Interviewer: What surface of the target does this binder cover?

Designer: A stretch of beta strands and a neighbouring loop on an Lrp/AsnC family transcriptional regulator from Candidatus Verstraetearchaeota. All structures and binding changes here are computed, with no measurement to confirm them.

Interviewer: The target sequence, possibly a single domain, is: MHLVVLINADKTSVLDIVNEIEKIPAVLEVFPTFGRFDIVAFFSVNNLSEVKSLLNKISSLKGVIRMEELLEI

The starting minibinder, 79 residues long, is: SSKFVEAFRAFMKIMKKNGLDEENGDAIVIAFIKIFSEARKMKAQGASDEDLEKVIKEELGIEDPKVLKELRDVFKENA

A model of the two together, with the target as the first chain:
């Protein structure tokens, strides 16, 4: 299953956050974007425990203001 | 799994090529996820190509038949 995370971030932190997310083994794709959110990240996940762990990790990154997630099953 | 990312990359390429990747990129990503999920359900139910094109048209507001067919093929191949 796939987890999609839409991230709003402090403008000066966007590239640092992208770099940190790229280090996460479950990541499939991460890139800056335009619009209501600043970053889009895609993950391959096996269960809801991994989803919770990933969301907690991402929300803890410096400069993350808010995030929304979508789970594709 | 890799089909989801392949579909997304092909989807974004078509959108960008046709000037449809508006400055509101999150709305396009949300639309992609909805269409991909619906395409999987429709494939399991044996829905037609025309049914899939209708979903794409409704979610993205695209009227150009050539673009609709290109997008349909992405979702049909990868969902």
């Amino acid at each position: 299953m796939h987890l999609v995370v839409l991230i709003n971030a402090d403008k000066t932190s966007v590239l640092d956050i992208v770099n940190e997310i790229e280090k996460i083994p479950a990541v499939l794709e991460v890139f800056p974007t335009f619009g209501r959110f600043d970053i889009v990240a895609f993950f391959s996940v096996n269960n809801l425990s991994e989803v919770k762990s990933l969301l907690n990790k991402i929300s803890s990154l410096k400069g993350v203001i808010r995030m929304e997630e979508l789970l594709e099953i | 799994s890799s089909k989801f990312v392949e579909a997304f990359r092909a989807f974004m390429k078509i959108m960008k090529k046709n000037g449809l990747d508006e400055e509101n990129g999150d709305a396009i990503v949300i639309a992609f996820i909805k269409i991909f999920s619906e395409a999987r359900k429709m494939k399991a139910q044996g829905a037609s190509d025309e049914d899939l094109e209708k979903v794409i048209k409704e979610e993205l507001g695209i009227e150009d038949p050539k673009v609709l067919k290109e997008l349909r093929d992405v979702f049909k191949e990868n969902a």

Each candidate is compared with the parent sequence, the best design so far. Which binds more tightly, the p.Arg40Lys candidate or the start?

Designer: The candidate, by prediction, so it becomes the parent. The start has no reliable placement on the target. Now Lys40, in the binder's second helix, forms a salt bridge with target Glu72 and a hydrogen bond to the backbone of target Ile73. Arginine is also positive, so charge alone cannot explain the gain.

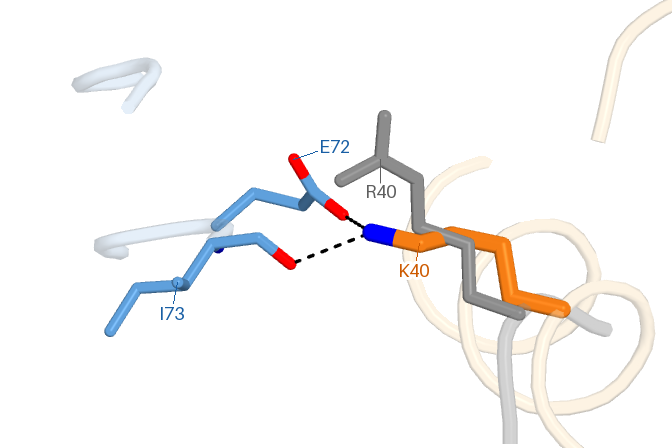
The p.Arg40Lys swap, with the old side chain gray, the new one orange, and target Glu72 and Ile73 blue. Here and below, any dashes link polar atoms that lie close in one sampled model; only those that persist from model to model count as bonds in the text.

Interviewer: What would you expect from p.Phe8Met?

Designer: Weaker binding, likely, so the parent stays. Phe8, in the binder's first helix, rests against target Phe31 and Phe42, and with methionine no dependable pose emerges. A flexible chain may suit those rings less than another ring does.

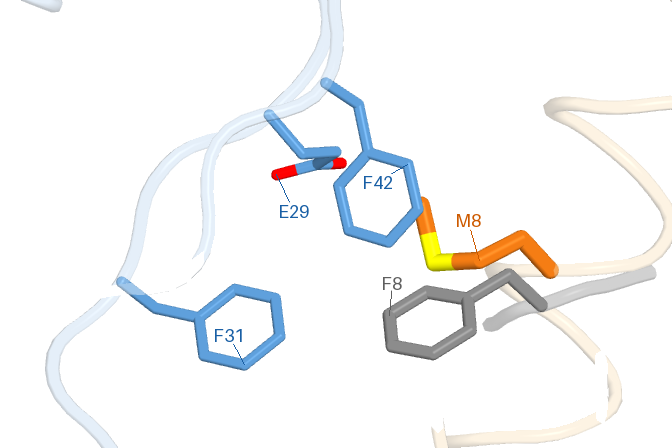
The p.Phe8Met swap beside target Glu29, Phe31 and Phe42.

Interviewer: Does p.Arg9Glu bind more tightly or more loosely than the parent sequence?

Designer: More loosely, by prediction, and it is dropped. Arg9, in the binder's first helix, makes a salt bridge with target Glu29. Glutamate would put like charges together, which may be why the binder's placement becomes uncertain.

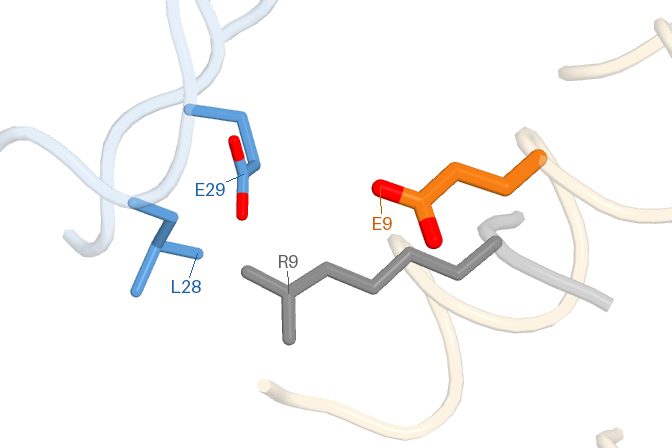
The p.Arg9Glu swap beside target Leu28 and Glu29.

Interviewer: Compare p.Asp26Ile with the parent. Which binds more tightly?

Designer: The parent is predicted to, and it stays. Its Asp26, in the second helix, lies against target loop residues Arg36 and Phe37 and hydrogen-bonds to the Arg36 backbone. Isoleucine's side chain cannot make that bond, a possible reason the candidate lacks a convincing pose.

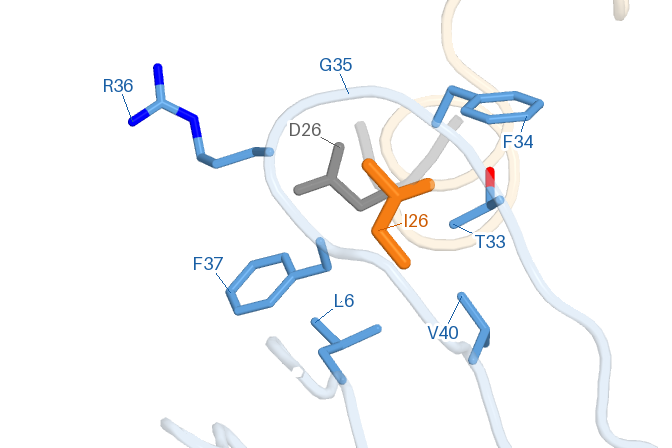
The p.Asp26Ile swap beside the target loop from Thr33 to Phe37.

Interviewer: What should happen with p.Ile30Leu?

Designer: Expect roughly unchanged binding, so the binder keeps Ile30. From the second helix, either side chain meets target Leu6, suggesting that this hydrophobic contact tolerates both shapes.

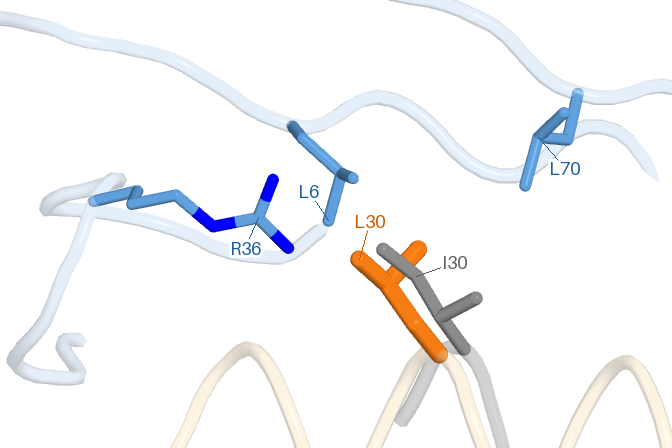
The p.Ile30Leu swap beside target Leu6, Arg36 and Leu70.

Interviewer: Is binding tighter or looser with p.Phe8Trp?

Designer: Tighter, as modelled, and this becomes the parent sequence. Tryptophan meets the same target rings as phenylalanine, Phe31 and Phe42. Its broader aromatic face probably covers them more fully.

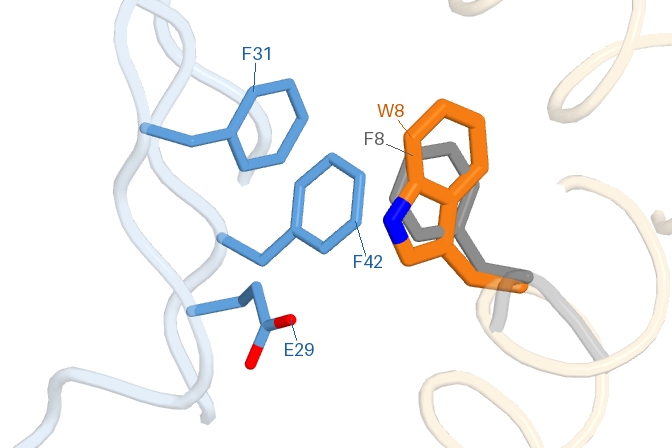
The p.Phe8Trp swap beside target Glu29, Phe31 and Phe42.

Interviewer: Between p.Phe4Leu and the parent, which holds the target better?

Designer: The parent, in the predictions, so it stays. Its Phe4, in the first helix, reaches target His2, Val4, Phe42 and Glu72, while leucine keeps only His2. A new contact between binder Asp26 and target Gly35 apparently cannot compensate.

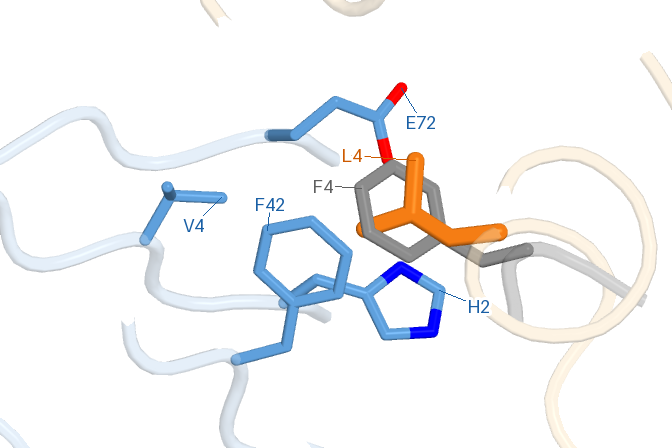
The p.Phe4Leu swap beside target His2, Val4, Phe42 and Glu72.

Interviewer: What would you expect from p.Asp26Phe together with p.Lys40Pro?

Designer: Expect far weaker binding, and neither is kept. In the parent, Asp26 touches target Phe37 and holds target Arg36 by a salt bridge and a hydrogen bond to its backbone, while Lys40 engages target Glu72 and Ile73. The candidate has no trustworthy pose. Both swaps remove polar groups, and proline can disrupt a helix, but their effects cannot be separated.

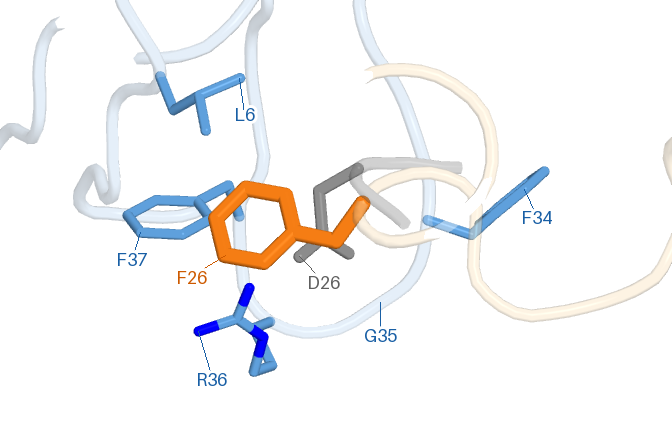
The p.Asp26Phe swap, laid onto the earlier design's pose, beside target Phe34, Arg36 and Phe37.

Interviewer: Does p.Arg9Tyr tighten or loosen binding?

Designer: It is predicted to loosen it, so the parent stands. The salt bridge to target Glu29 gives way to a hydrogen bond with the backbone of target Pro32, and the binder shifts. Its Met12 and Lys16 now meet target Phe34, but its Asp26 loses the bond to the target's Arg36 backbone and approaches the like-charged target Glu68. Binder Ser2 and Val29 also lose their links to target His2 and Val40, respectively.

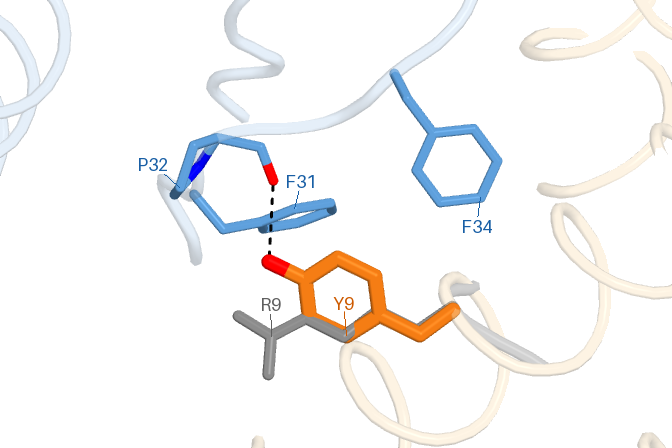
The p.Arg9Tyr swap, with the old binder laid onto the new pose, beside target Phe31, Pro32 and Phe34.

Interviewer: Which binds more tightly, p.Arg9Ala or the parent sequence?

Designer: The parent, by prediction, so arginine stays. Alanine makes no lasting target contact, and the hydrogen bond from binder Ser2 to target His2 disappears. Glutamate, tyrosine and alanine all fall short, which suggests that the salt bridge to target Glu29 matters.

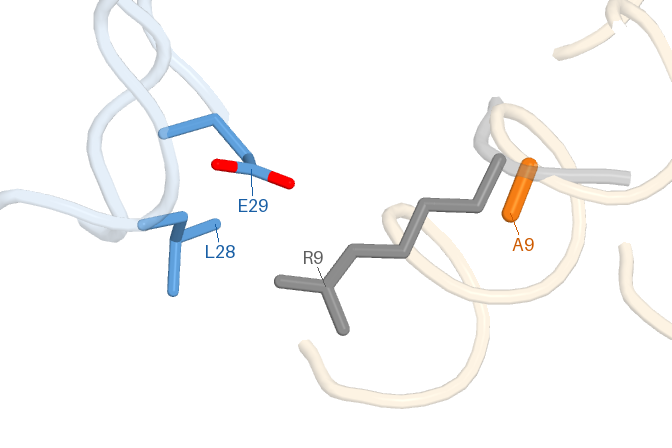
The p.Arg9Ala swap beside target Leu28 and Glu29.

Interviewer: What if p.Glu23Asp and p.Ile33Val are applied together?

Designer: Expect stronger binding, probably, and both are carried forward. In a binder loop, Glu23 has no stable target contact, while Asp23 just grazes target Phe34. In the second helix, Ile33 sits against target Val4, whereas Val33 meets target Leu70. Neither swap can take the credit alone.

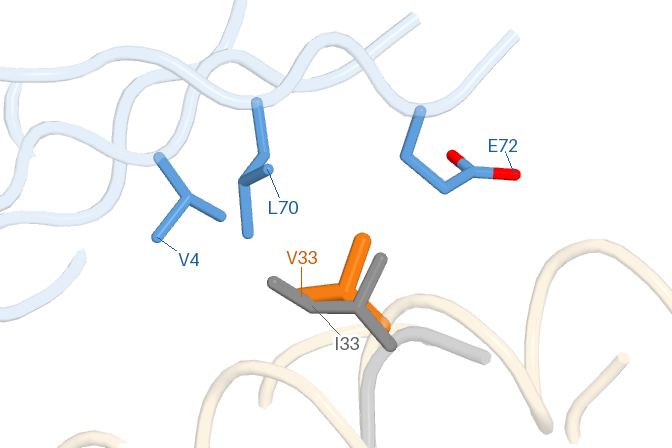
The p.Ile33Val swap beside target Val4, Leu70 and Glu72.

Interviewer: Does p.Ser2Asp bind more tightly or more loosely?

Designer: More tightly, as computed, making it the new parent. Ser2, in the binder's opening loop, no longer holds a steady target contact going into this swap. Aspartate both leans on target His2 and hydrogen-bonds to it, plausibly because a carboxylate is a good acceptor for histidine.

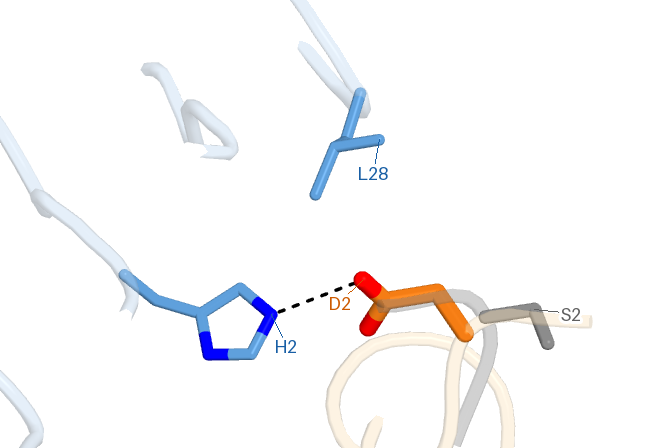
The p.Ser2Asp swap beside target His2 and Leu28.

Interviewer: Set p.Trp8Phe against the parent. Which binds more tightly?

Designer: The parent is predicted to, so tryptophan stays. Both residues contact target Phe31 and Phe42, so the partners alone do not explain it. Still, the reversal agrees with the earlier preference for the larger ring.

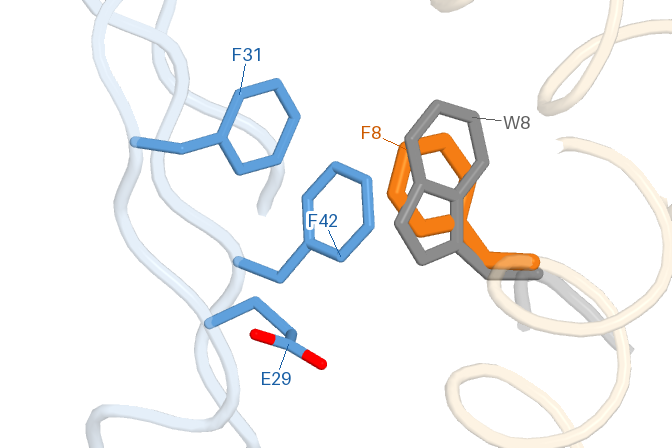
The p.Trp8Phe swap beside target Glu29, Phe31 and Phe42.

Interviewer: What would you expect of p.Lys40Leu?

Designer: Expect weaker binding, and the swap is dropped. Leucine only brushes target Glu72 and Ile73. It can form neither lysine's salt bridge nor its hydrogen bond, which probably accounts for the loss.

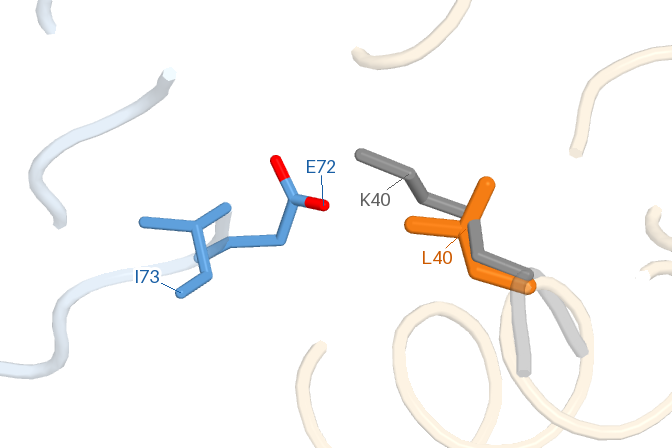
The p.Lys40Leu swap beside target Glu72 and Ile73.

Interviewer: Is binding tighter or looser with p.Val33Tyr plus p.Phe36Lys?

Designer: Far looser, by prediction, and the parent stands. Its Val33 now nestles against both Val4 and Leu70 of the target, and its Phe36, along the same helix, lies against target Glu72. The candidate cannot be placed reliably. Tyrosine may crowd the strands and lysine may sacrifice useful packing, but either or both could be responsible.

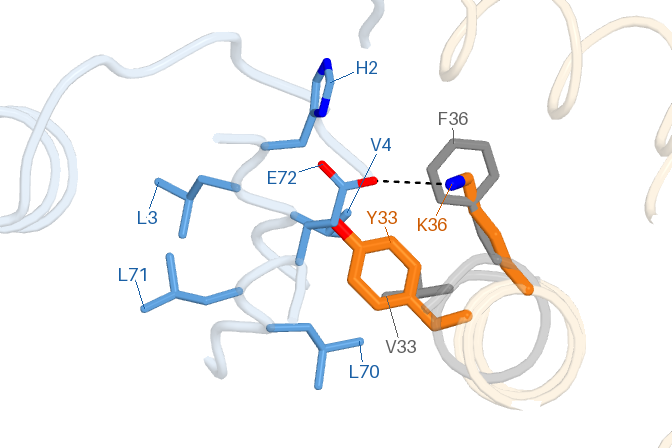
The p.Val33Tyr and p.Phe36Lys swaps beside target Val4, Leu70 and Glu72.

Interviewer: Which holds the target more tightly, p.Phe4Val or the parent sequence?

Designer: The parent, by a large predicted margin, so it stays. Valine keeps target His2 and Phe42 but loses Val4 and Glu72, and binder Lys40 loses its salt bridge to that glutamate. Together with the leucine result, this suggests the site needs phenylalanine's reach.

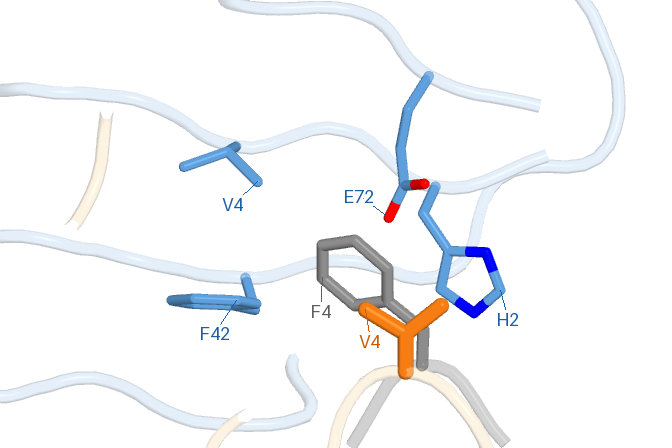
The p.Phe4Val swap beside target His2, Val4, Phe42 and Glu72.

Interviewer: What should follow from p.Gly25Ile?

Designer: Expect about the same binding, so the parent is retained. Its Gly25, in the second helix, makes a backbone-to-backbone hydrogen bond with target Phe34. Isoleucine instead touches target Thr33, and binder Asp2 gains contact with target Leu28, but binder Asp26 loses its bonds to the target backbone at Phe34 and Arg36. Gains and losses may cancel.

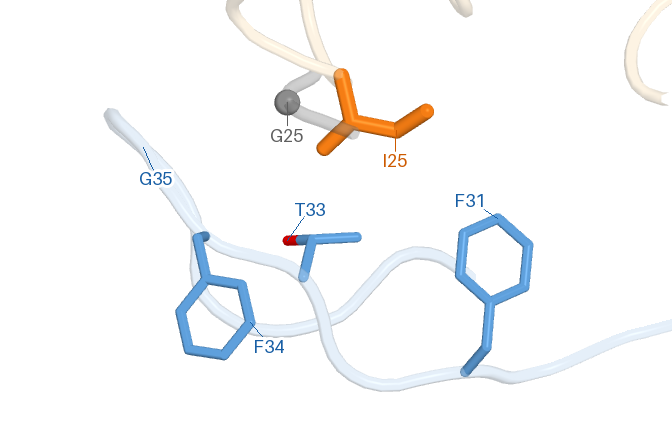
The p.Gly25Ile swap beside target Phe31, Thr33, Phe34 and Gly35.

Interviewer: Does p.Gly25Ile with p.Asp26Ser bind more tightly or more loosely?

Designer: Neither; it is predicted to bind about as well, and the pair is not kept. Isoleucine again trades glycine's bond for contact with target Thr33. Serine retains contact with target Phe37, but lacks aspartate's hydrogen bonds to target Phe34 and Arg36, along with its packing and salt bridge to that arginine. These contacts do not explain the tie.

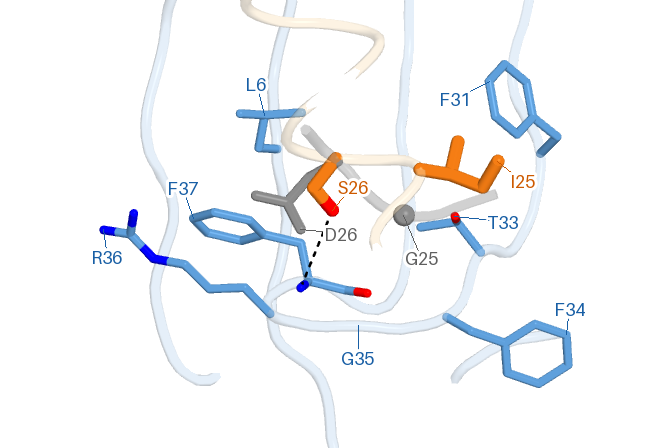
The p.Gly25Ile and p.Asp26Ser swaps beside the target loop from Thr33 to Phe37.

Interviewer: Compare p.Asp26Ser alone with the parent. Which binds more tightly?

Designer: The candidate, by prediction, and it becomes the parent. Serine gives up the salt bridge to target Arg36 but still lies against Phe37. Its backbone hydrogen-bonds to target Thr33 and Phe34, and it makes further hydrogen bonds to the target backbone at Phe34, Arg36 and Phe37. A small hydroxyl side chain seems to fit this loop closely. That network is absent when the binder has Ile25, so glycine probably leaves room for it.

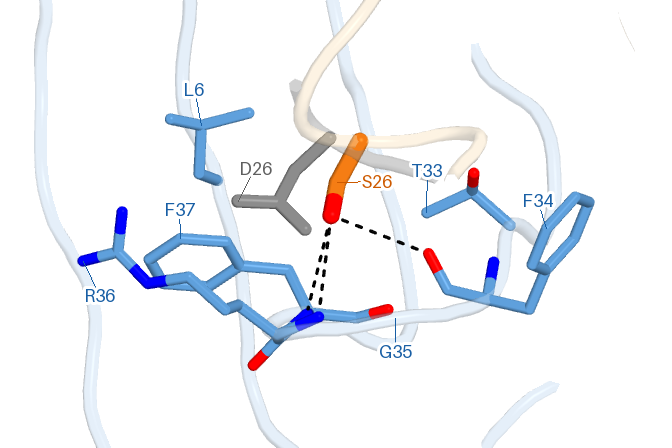
The p.Asp26Ser swap beside the target loop from Thr33 to Phe37.

Interviewer: Which design is best overall?

Designer: That one, which is predicted to bind far better than the start. It carries p.Ser2Asp, p.Phe8Trp, p.Glu23Asp, p.Asp26Ser, p.Ile33Val and p.Arg40Lys.

Its sequence is: SDKFVEAWRAFMKIMKKNGLDEDNGSAIVIAFVKIFSEAKKMKAQGASDEDLEKVIKEELGIEDPKVLKELRDVFKENA

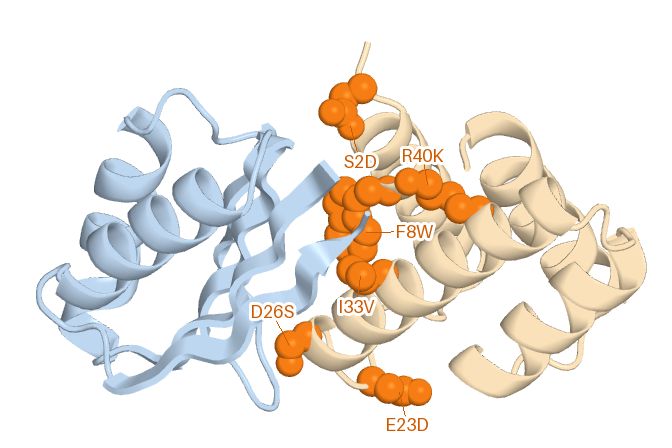
The whole final complex, with the target pale blue, the binder pale orange, and side chains that differ from the start as orange spheres.

Interviewer: What does this target want from a binder?

Designer: The predictions favor hydrophobic cover for its strands. On the binder, that means aromatic Phe4 and Trp8 around target Phe42, supported by Val5, Val29, Ile30, Val33 and Phe36, with leucine tolerated at position 30. Around that core, they favor matched polar partners: binder Asp2 for target His2, binder Arg9 for target Glu29, and binder Lys40 for target Glu72. At the target loop, they favor a small hydrogen-bonding serine at binder position 26, beside Gly25.

They argue against smaller side chains at binder positions 4 and 8, removing the positive charge at 9 or 40, and hydrophobic bulk at 26. Proline at 40, tyrosine at 33 and lysine at 36 also look risky, though that evidence comes only from paired swaps.